The target is an invasion associated locus B family protein from Xanthobacter, and the sequence shown may be one domain of it.

Target: MRFWGIAIVAAAVMAAGAAEAGKQTNTQFRAFGQWKVETVLDDGKFFLCRGVTKTSGGIVGLLYYPNGKWAIAFPDLSLKPGSKVSGSLEIGKASQPVELVASQPGVRERVFITDDVLNALRQGGRVSLKIAGKSFDWDMTDAGQAIGAVQDCWTAGKKIGG

Starting binder, a minibinder of 73 residues: MDELIEKAYSYLRSKGQIILKQYLNEASDNIYDVILKAKDLKTKEIHNHAFKLNVKTREVKYVSKFPPKPPIF

Co-folded model of the target and the binder:
């Protein structure tokens, strides 16, 4: 097996001459119903936790950031890249304005949410977005359970190395 | 899906790019977004390159090129 060891050394030398691509990876922390809660690692280091739910209108995300703020990541909204657009996000009796500069194709739109919207999400229900003359509606049933699971994920993730 | 991701890598490499970082996220049923941060060998400029991968049809589509800010979600 000395010849294989020599080949491994030669491959290691060639790899030292060319950098390997880094990766942001997602691993499942918990799943329930249409929800999946994921640990997000950046090159093996804990970055954040997120909940994603598969709806008839696409995948919607709930993200919790280290600064204590929550965000909703939307499915494709088919907005013109670079355009400034305004709208409203509603759930239950809570609402908030939404203002975006539309991203390039392949990048999700995301907005930070107010405490009122977050509290309404804890009760679950349908989330409505009206923006750029378009209307969207997503089933966010069990979002309260997802919020709790994302917080549990974050607690566990900080123990890994954060 | 590894075969589809390799198609995206091969496309950028054929355009003189060195791939530095991969971001992979599910977009919808059977559709994944792959963003590859890459450096142009001639200009030394760094950009993100977005691809859509359809695991059902086995198609890889180049979508856009944009500044190298890390994508969120």
């Amino acid at each position: 097996m000395r010849f294989w060891g020599i080949a491994i050394v030669a491959a290691a030398v060639m790899a030292a001459g060319a950098a390997e691509a880094g990766k942001q990876t997602n691993t499942q922390f918990r799943a329930f119903g249409q929800w999946k809660v994921e640990t997000v690692l950046d090159d093996g280091k804990f970055f954040l936790c997120r909940g994603v739910t598969k709806t008839s209108g696409g995948i919607v995300g709930l993200l919790y950031y280290p600064n204590g703020k929550w965000a909703i990541a939307f499915p494709d909204l088919s907005l013109k890249p670079g355009s400034k657009v305004s709208g409203s996000l509603e759930i239950g009796k809570a609402s908030q304005p939404v203002e975006l500069v539309a991203s390039q194709p392949g990048v999700r739109e995301r907005v930070f949410i107010t405490d009122d919207v977050l509290n309404a999400l804890r009760q679950g229900g349908r989330v409505s977005l009206k923006i750029a003359g378009k209307s969207f509606d997503w089933d966010m049933t069990d979002a309260g359970q997802a919020i709790g699971a994302v917080q549990d994920c974050w607690t566990a993730g900080k123990k890994i190395g954060g | 899906m590894d075969e589809l991701i390799e198609k995206a890598y091969s496309y950028l490499r054929s355009k003189g790019q060195i791939i530095l970082k991969q971001y992979l996220n599910e977009a919808s049923d059977n559709i994944y977004d792959v963003i590859l941060k890459a450096k142009d060998l001639k200009t030394k400029e760094i950009h993100n390159h977005a691809f859509k991968l359809n695991v059902k049809t086995r198609e890889v589509k180049y979508v856009s090129k944009f500044p190298p800010k890390p994508p969120i979600f």

Structures and binding effects alike are computed here, and however plausible they look, nobody has measured them.

The first trial makes a single substitution in the starting design, which serves as the first parent: A27G. A27 sits near the end of the binder's first strand, where its small side chain only grazes the target's I59 and R108. Glycine removes even that methyl group. Computed binding stays about level, so the parent is kept. G27 makes the same faint contacts as A27, while the neighbouring binder residue E26 picks up a salt bridge with the target's K36. The likely reading is that a side chain offering so little contact has little to lose.

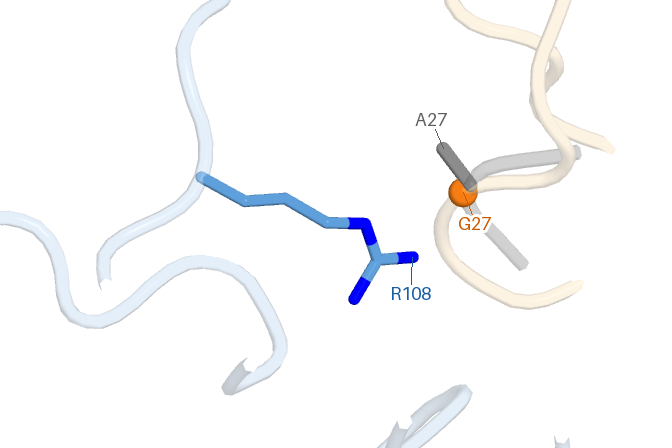
Close-up of A27G near the target's R108, with the old side chain in gray, the new one in orange and the target's residue in blue. In every panel, a dashed line is a polar contact in that particular model; only those that persist from model to model count as bonds in the text.

The next trial returns to the same parent and combines K21R, F66K and F73W. K21, on the first strand, packs on the target's G22 and K23 and forms salt bridges with D42 and D43. F66, on the fourth strand, packs on Q104 and V107. F73, the binder's last residue, lies against R50, V52, G61, L63, A73 and R108. Arginine keeps the positive charge at 21, lysine swaps a ring for a charge at 66, and tryptophan enlarges the ring at 73. Predicted affinity is far lower, and the parent stays. The model no longer places the complex reliably, so no new contacts can be read. The charge at 66, where an aromatic ring had covered V107, is a plausible problem, but the trial cannot separate the three substitutions.

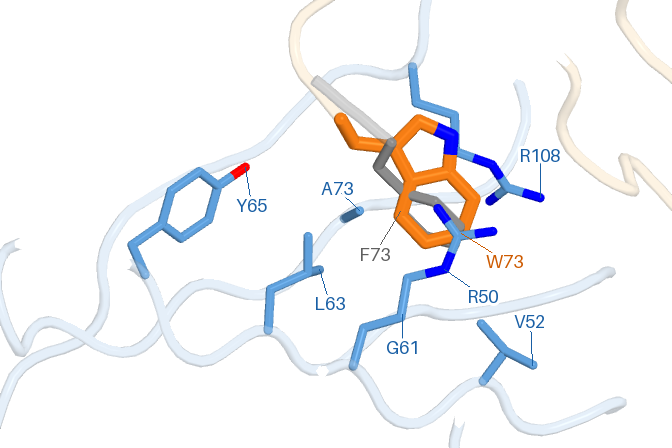
Close-up of F73W among the target's R50, V52, G61, L63, Y65, A73 and R108.

Now the parent receives Q22E, Y23M and V34L. Q22 and Y23 are neighbours on the first strand. The backbone of Q22 hydrogen-bonds with the backbones of the target's G22 and Q24, its side chain packs on K23, and Y23 packs on Q24. V34, on the second strand, has no lasting contact with the target. The three together are expected neither to help nor to hurt noticeably, and the parent is unchanged. E22 keeps the backbone hydrogen bonds and the packing on K23, M23 still covers Q24, and L34 remains without a partner. Glutamate probably suits position 22 because its negative charge lies close to a lysine.

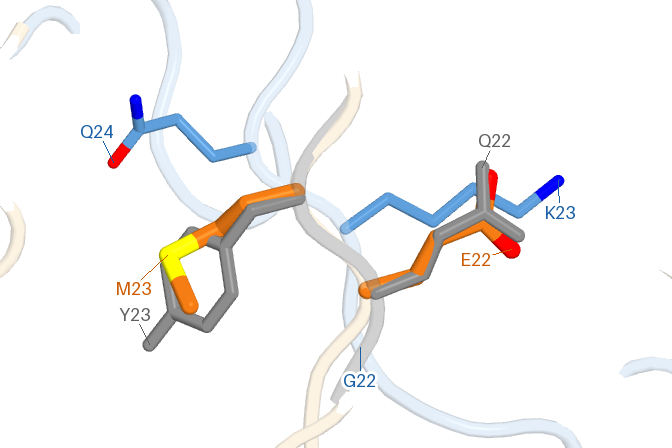
Close-up of Q22E and Y23M beside the target's G22, K23 and Q24.

Two substitutions follow, K21L and F73L. The first replaces the lysine that pairs with the target's D42 and D43 by a side chain of moderate length but no charge. The second replaces the terminal ring, with its broad contact from R50 to R108, by a smaller aliphatic group. Computed binding goes down steeply, and the parent holds its place. The predicted complex loses its definition, leaving no contacts to compare. Leucine cannot answer the two aspartates, which probably matters, though the smaller residue at 73 may share the blame.

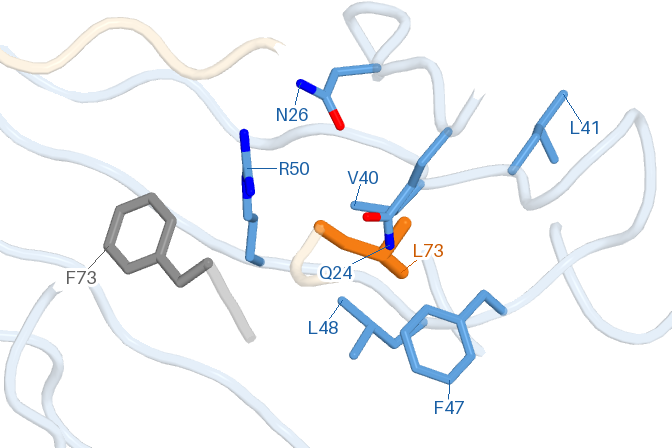
Close-up of F73L, laid onto the earlier design's pose, with the target's Q24, N26, V40, L41, F47, L48 and R50.

K21 changes again in the next trial, this time to glutamate, alongside L24I. The lysine's salt bridges with the target's D42 and D43 are therefore faced with a reversed charge. L24, further along the same strand, makes only slight contact with Q24 and N26, and isoleucine is close to it in size and character. The pair is expected to hurt badly, and the parent is retained. Again the model settles on no dependable arrangement. Placing a negative side chain opposite two aspartates should be repulsive, which makes K21E the more likely culprit, although L24I is not tested apart from it.

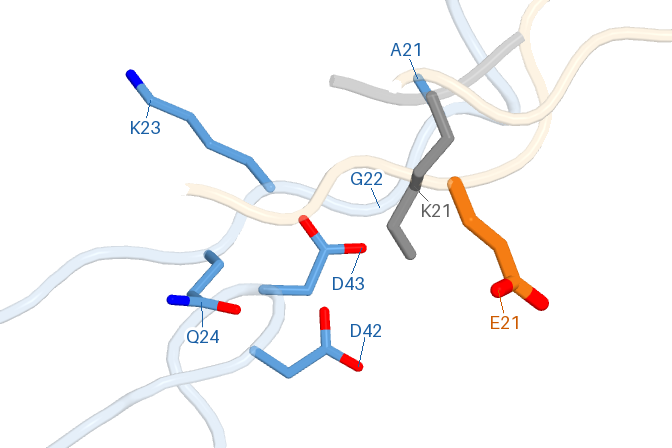
Close-up of K21E facing the target's A21, G22, K23, Q24, D42 and D43.

The following trial pairs E26S with F73V. E26, on the first strand, does several things at once: its side chain forms a salt bridge with the target's K54 and packs on I59, while its backbone hydrogen-bonds to R108. Serine is short and uncharged. Valine at 73 keeps a nonpolar character but gives up the ring and much of the bulk. Predicted affinity is lower, a plain loss, and the parent goes forward unaltered. The new side chains have no position that can be trusted. Serine cannot replace the charge that meets K54, so that is one probable cost, with the trimmed residue at 73 another candidate.

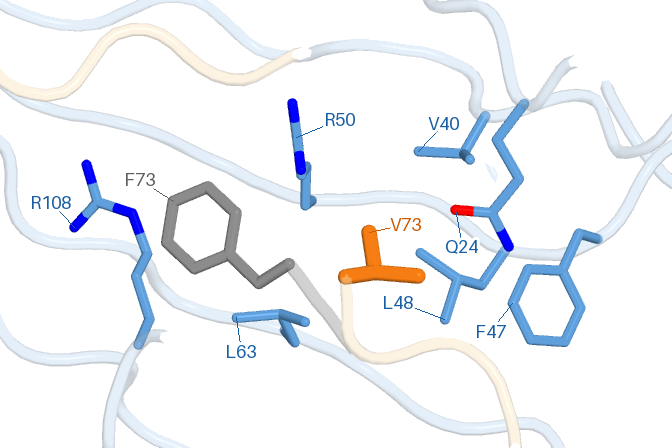
Close-up of F73V with the target's Q24, V40, F47, L48, R50, L63 and R108.

A27L, S64N and F73Y come next, all in one variant. A27 has only light contact with the target's I59 and R108, and leucine is considerably larger. S64, on the fourth strand, uses its side chain to hydrogen-bond to the backbone of P105 and also packs on that proline; asparagine is polar too, but bigger. Tyrosine at 73 keeps the aromatic ring and adds a hydroxyl. Computed binding falls a long way, and the parent survives. With no reliable placement of the variant, the contacts do not say which change matters. Added bulk at all three positions is a possible common thread.

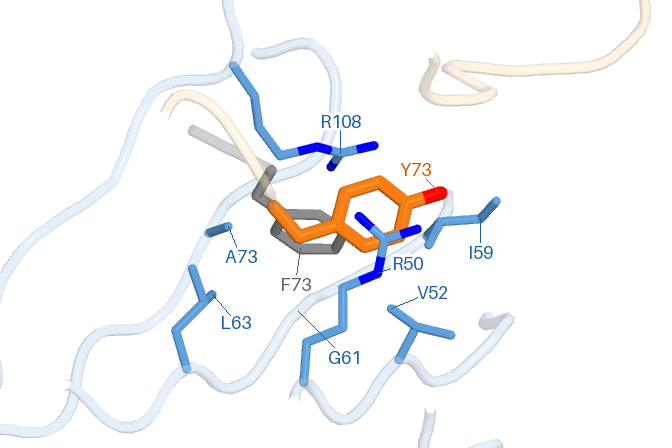
Close-up of F73Y and the target's R50, V52, I59, G61, L63, A73 and R108.

The next trial makes one substitution only, K21A. It takes away nearly the whole lysine side chain, and with it both the packing on the target's G22 and K23 and the salt bridges with D42 and D43. Even alone, it is expected to hurt severely, and the parent stays. The modelled interface is no longer well defined. Because nothing else has changed, the loss belongs to this position: alanine has neither the charge to meet the aspartates nor the length to cover their neighbours. That strengthens the suspicion against K21L and K21E, without proving how much each contributed in its own trial.

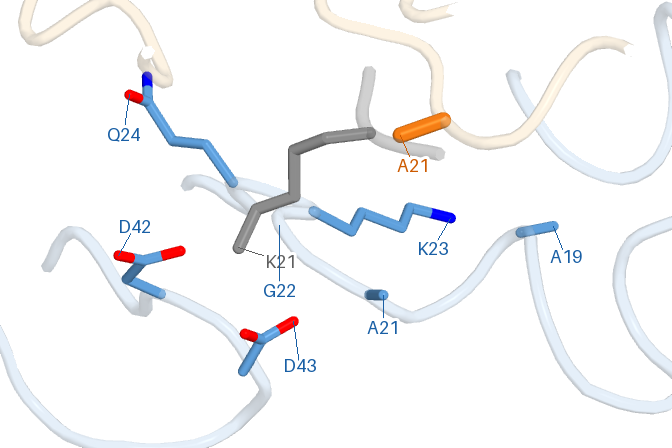
Close-up of K21A with the target's A19, A21, G22, K23, Q24, D42 and D43.

E26L and F66E are then tried together. Leucine gives up the charge that E26 offers the target's K54, though it could in principle still pack on I59. Glutamate at 66 puts a negative charge where the phenylalanine packs on Q104 and V107. Predicted affinity is much lower, so the parent is not replaced. No trustworthy contacts remain for either residue. A charged group is a poor substitute for a ring against a valine, which probably counts against F66E, but the share due to E26L is unknown from this trial.

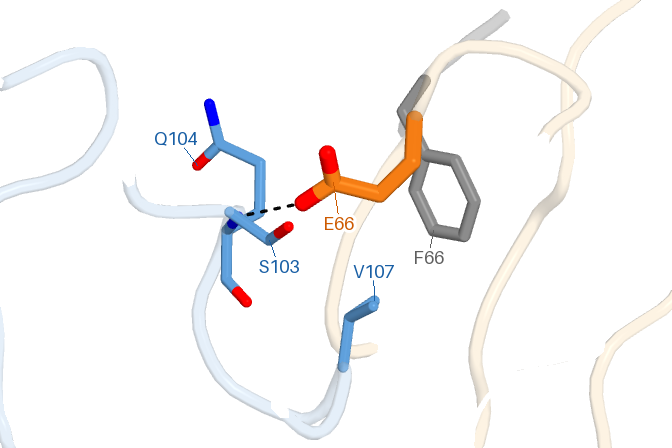
Close-up of F66E near the target's S103, Q104 and V107.

E26L is next made by itself, which helps to untangle the previous pair. The question is whether a nonpolar side chain near the target's I59 can make up for the missing salt bridge with K54. It does not appear to: computed binding goes down plainly, and the parent remains. The variant's pose is uncertain, but the single change points to the glutamate's charge as the likely loss. The drop is also smaller than when F66E was present, which suggests that F66E adds harm of its own.

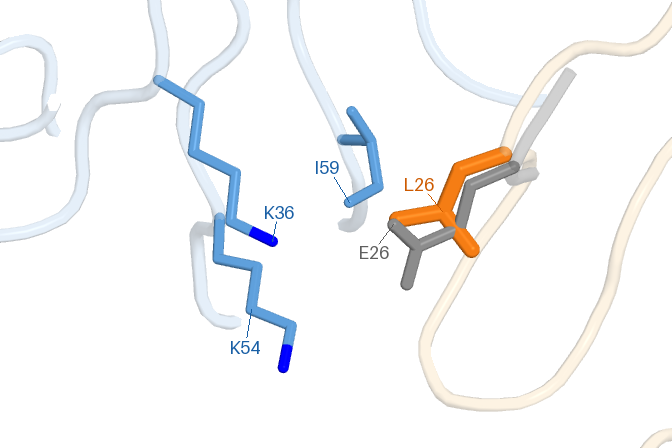
Close-up of E26L beside the target's K36, K54 and I59.

Another pair revisits the fourth strand and the terminus: S64K and F73D. S64 is the small residue whose side chain hydrogen-bonds to the backbone of the target's P105; lysine is long and positively charged. F73 packs among V52, L63 and A73 as well as the two arginines R50 and R108, and aspartate brings a negative charge but no ring. The combination is expected to weaken binding greatly, and the parent is kept. The model offers no firm view of either new residue. Aspartate might attract the arginines, yet it cannot fill in for a nonpolar ring against valine and leucine, a likely reason for at least part of the loss.

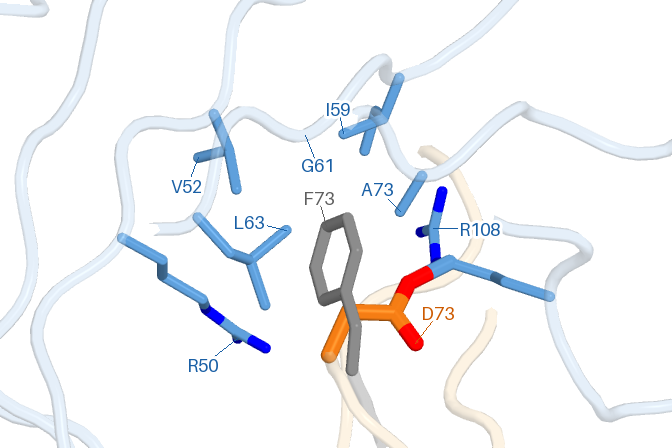
Close-up of F73D with the target's R50, V52, I59, G61, L63, A73 and R108.

D33S, A50L and I72L form the next variant. D33, on the second strand, lightly touches the target's G106. A50, on the third, has similarly slight contact with P105 and G106. I72, in the tail, packs on R110. The changes remove a charge, enlarge a small residue and exchange one aliphatic side chain for another. Computed binding is lower, and the parent carries on. The contacts cannot be resolved in the new complex, so they do not explain the result, and none of the three can be singled out.

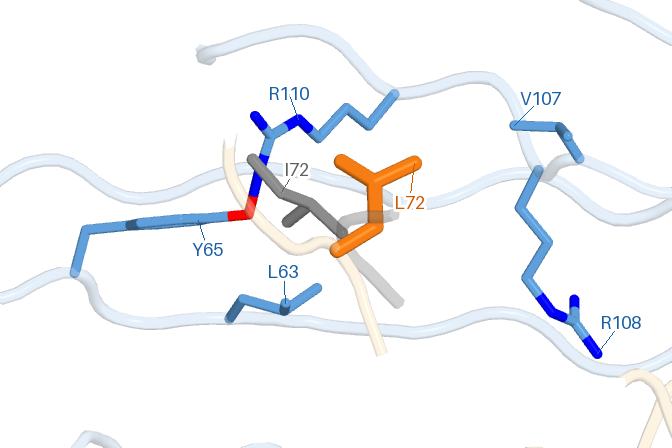
Close-up of I72L near the target's L63, Y65, V107, R108 and R110.

K21Y, A27E and A50T are tested in the same parent. Tyrosine loses the lysine's charge but offers a ring and a hydroxyl. A27 and A50 both begin with only marginal contacts, to I59 and R108 and to P105 and G106 respectively. Predicted affinity goes down, plainly but not drastically, and the parent stands. This time the complex can still be read. Y21 packs on the target's G22, K23, Q24 and D42 and hydrogen-bonds to D42 and to the backbone of K23, but the salt bridges are gone. E27 lies close to D76, a like charge and probably unfavourable. T50 adds only faint contact with P105 and V107, and the binder's I72 no longer packs on R110.

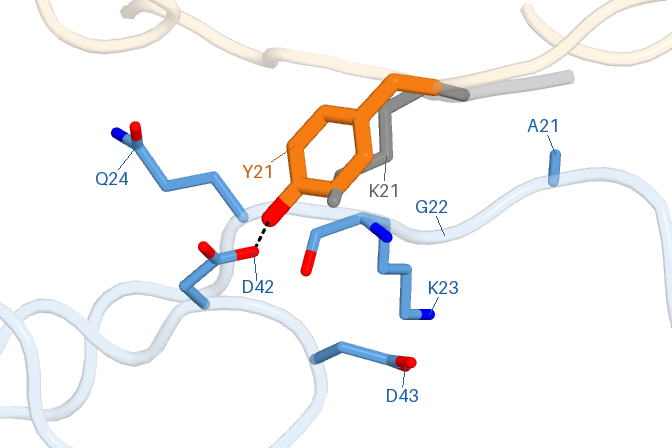
Close-up of K21Y with the target's A21, G22, K23, Q24, D42 and D43.

Q22E returns, now with I35T and H47L. Q22 has its backbone hydrogen bonds with the target's G22 and Q24 and its packing on K23. I35, on the second strand, brushes G106 and V107, and threonine is more polar. H47, on the third strand, has no steady target contact. Predicted affinity is higher, so this variant becomes the parent, carrying all three substitutions. E22 reproduces the contacts of Q22, T35 keeps only a light touch on G106, and L47 still has no partner. The whole pose shifts somewhat. These contacts do not account for the gain, and it cannot be assigned to any one change.

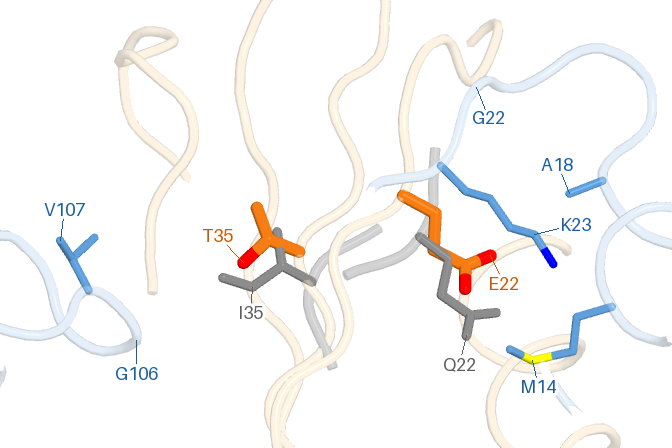
Close-up of Q22E and I35T with the target's M14, A18, G22, K23, G106 and V107.

The new parent receives L20F and P70T. L20 opens the first strand, where its backbone hydrogen-bonds with the backbone of the target's G22. P70 lies in the tail without a lasting contact. Phenylalanine brings a larger, aromatic side chain, and threonine a small polar one. Computed binding goes up again, and both substitutions pass into the parent. F20 preserves the backbone hydrogen bonds, T70 now packs on V107, and the pose shifts once more. The fresh contact at V107 may help, but L20F could matter as much.

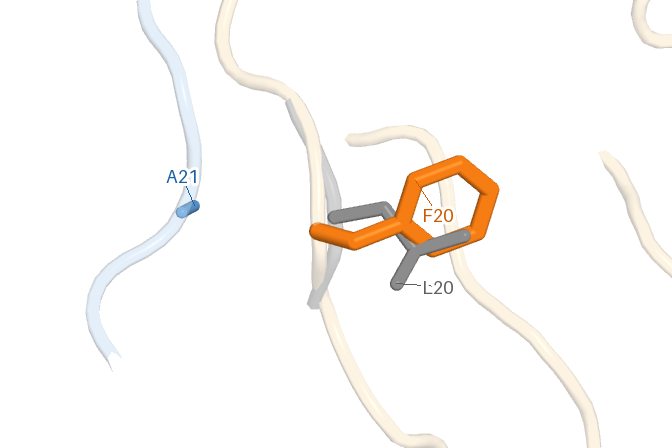
Close-up of L20F near the target's A21.

From this parent, Y9M, E26V and F73K are made together. Y9, on the first helix, packs on the target's A21. E26 retains its salt bridge with K54, its packing on I59 and its backbone hydrogen bond to R108. F73 now packs on L63, A73, R108 and R110. Valine removes the charge at 26, and lysine introduces one at 73. The trio is expected to hurt badly, and the parent does not change. The predicted arrangement dissolves. A lysine beside two arginines is probably repelled, and E26V again leaves K54 unpaired, but the effects cannot be divided.

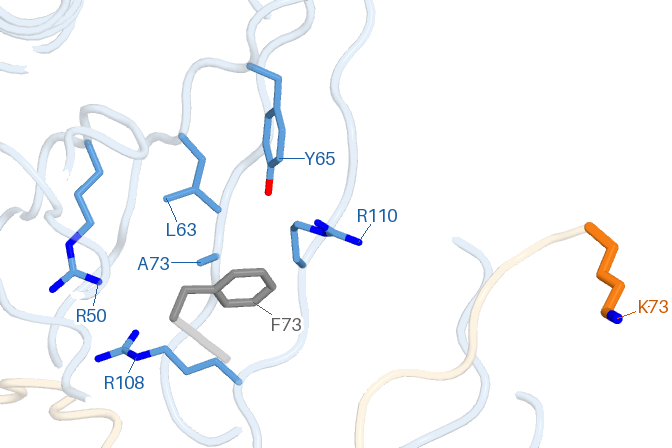
Close-up of F73K, laid onto the earlier design's pose, with the target's R50, L63, Y65, A73, R108 and R110.

F73K appears again, accompanied by E26F and F66L. The parent's F66 still packs on the target's Q104 and V107, and its E26 still pairs with K54. Phenylalanine at 26 is large and nonpolar; leucine at 66 stays nonpolar but loses the ring. Computed binding drops sharply, leaving the parent in place. The new contacts cannot be trusted. The positive charge near R108 and R110 is again a reasonable suspect, as is the lost partner for K54, while F66L remains untested by itself.

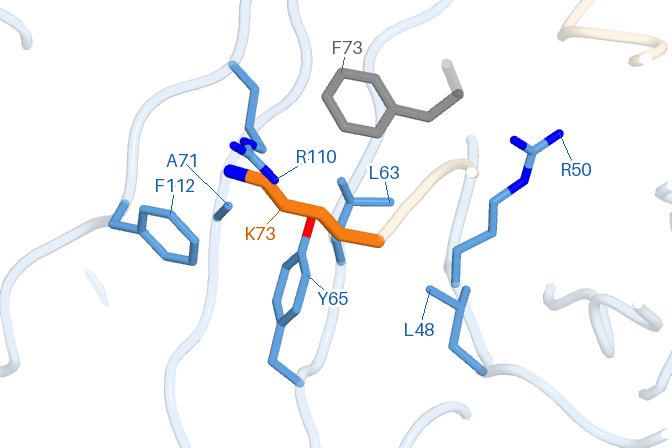
Close-up of F73K, laid onto the earlier design's pose, with the target's L48, R50, L63, Y65, A71, R110 and F112.

A50L is now made alone in the current parent. The alanine, on the third strand, only skims the target's P105 and G106. Leucine was present at this position once before, in company with D33S and I72L and in an earlier parent. Here predicted affinity is higher, and the substitution is adopted. L50 packs on G106 and V107, and the binder's P71 gains packing on R110, while T70 gives up its contact with V107. The larger nonpolar side chain probably covers this part of the target better. The earlier loss therefore need not have come from A50L, though the parents differ.

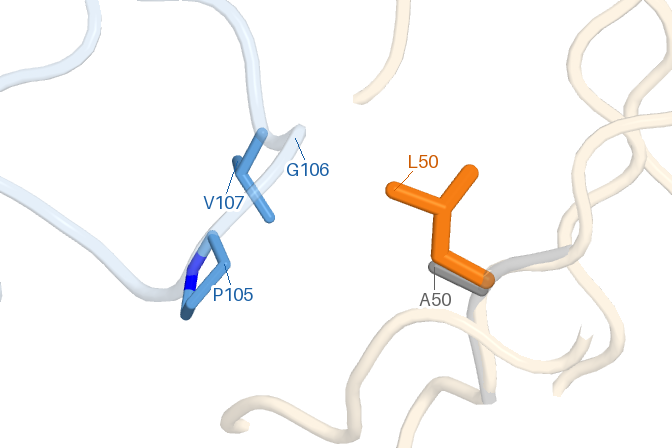
Close-up of A50L with the target's P105, G106 and V107.

The best design overall is this last variant, which carries L20F, Q22E, I35T, H47L, A50L and P70T. Its predicted affinity is far higher than that of the starting design.

Final binder: MDELIEKAYSYLRSKGQIIFKEYLNEASDNIYDVTLKAKDLKTKEILNHLFKLNVKTREVKYVSKFPPKTPIF

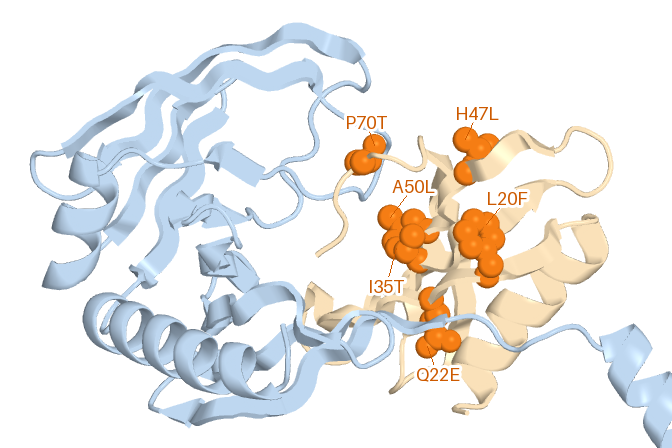
The whole final complex, with the target in pale blue, the binder in pale orange and the side chains that differ from the start as orange spheres.

For this target, the predictions favor a binder whose first strand lies along the target's G22 to N26 and carries well-placed charges. Position 21 wants a lysine that can reach D42 and D43: alanine alone is predicted to cost a great deal, and every other replacement arrives in a losing combination, even the tyrosine that still bonds to D42. Position 26 wants a glutamate for K54, since leucine alone is expected to hurt and no other variant there fares well. Position 22 accepts glutamate beside K23, although its part in any gain is unproven.

Around Q104 to V107, the predictions favor nonpolar cover. Leucine at 50 is the clearest improvement, because it was made alone in its final setting. Phenylalanine at 66 looks worth keeping, with charge there especially doubtful, and the small serine at 64 is best left until its replacements are tested singly. At the end of the chain, phenylalanine at 73 packs on L63, A73 and the nearby arginines. Every replacement tried there belongs to a losing variant, but always with partners, so its importance is likely rather than shown.

What to avoid, on these predictions, is removing or reversing the charge at 21, leaving K54 without its acidic partner, or setting a negative charge at 27 near D76. Positions with faint contacts are more forgiving, as A27G suggests, and A50L shows that they can also be places to gain.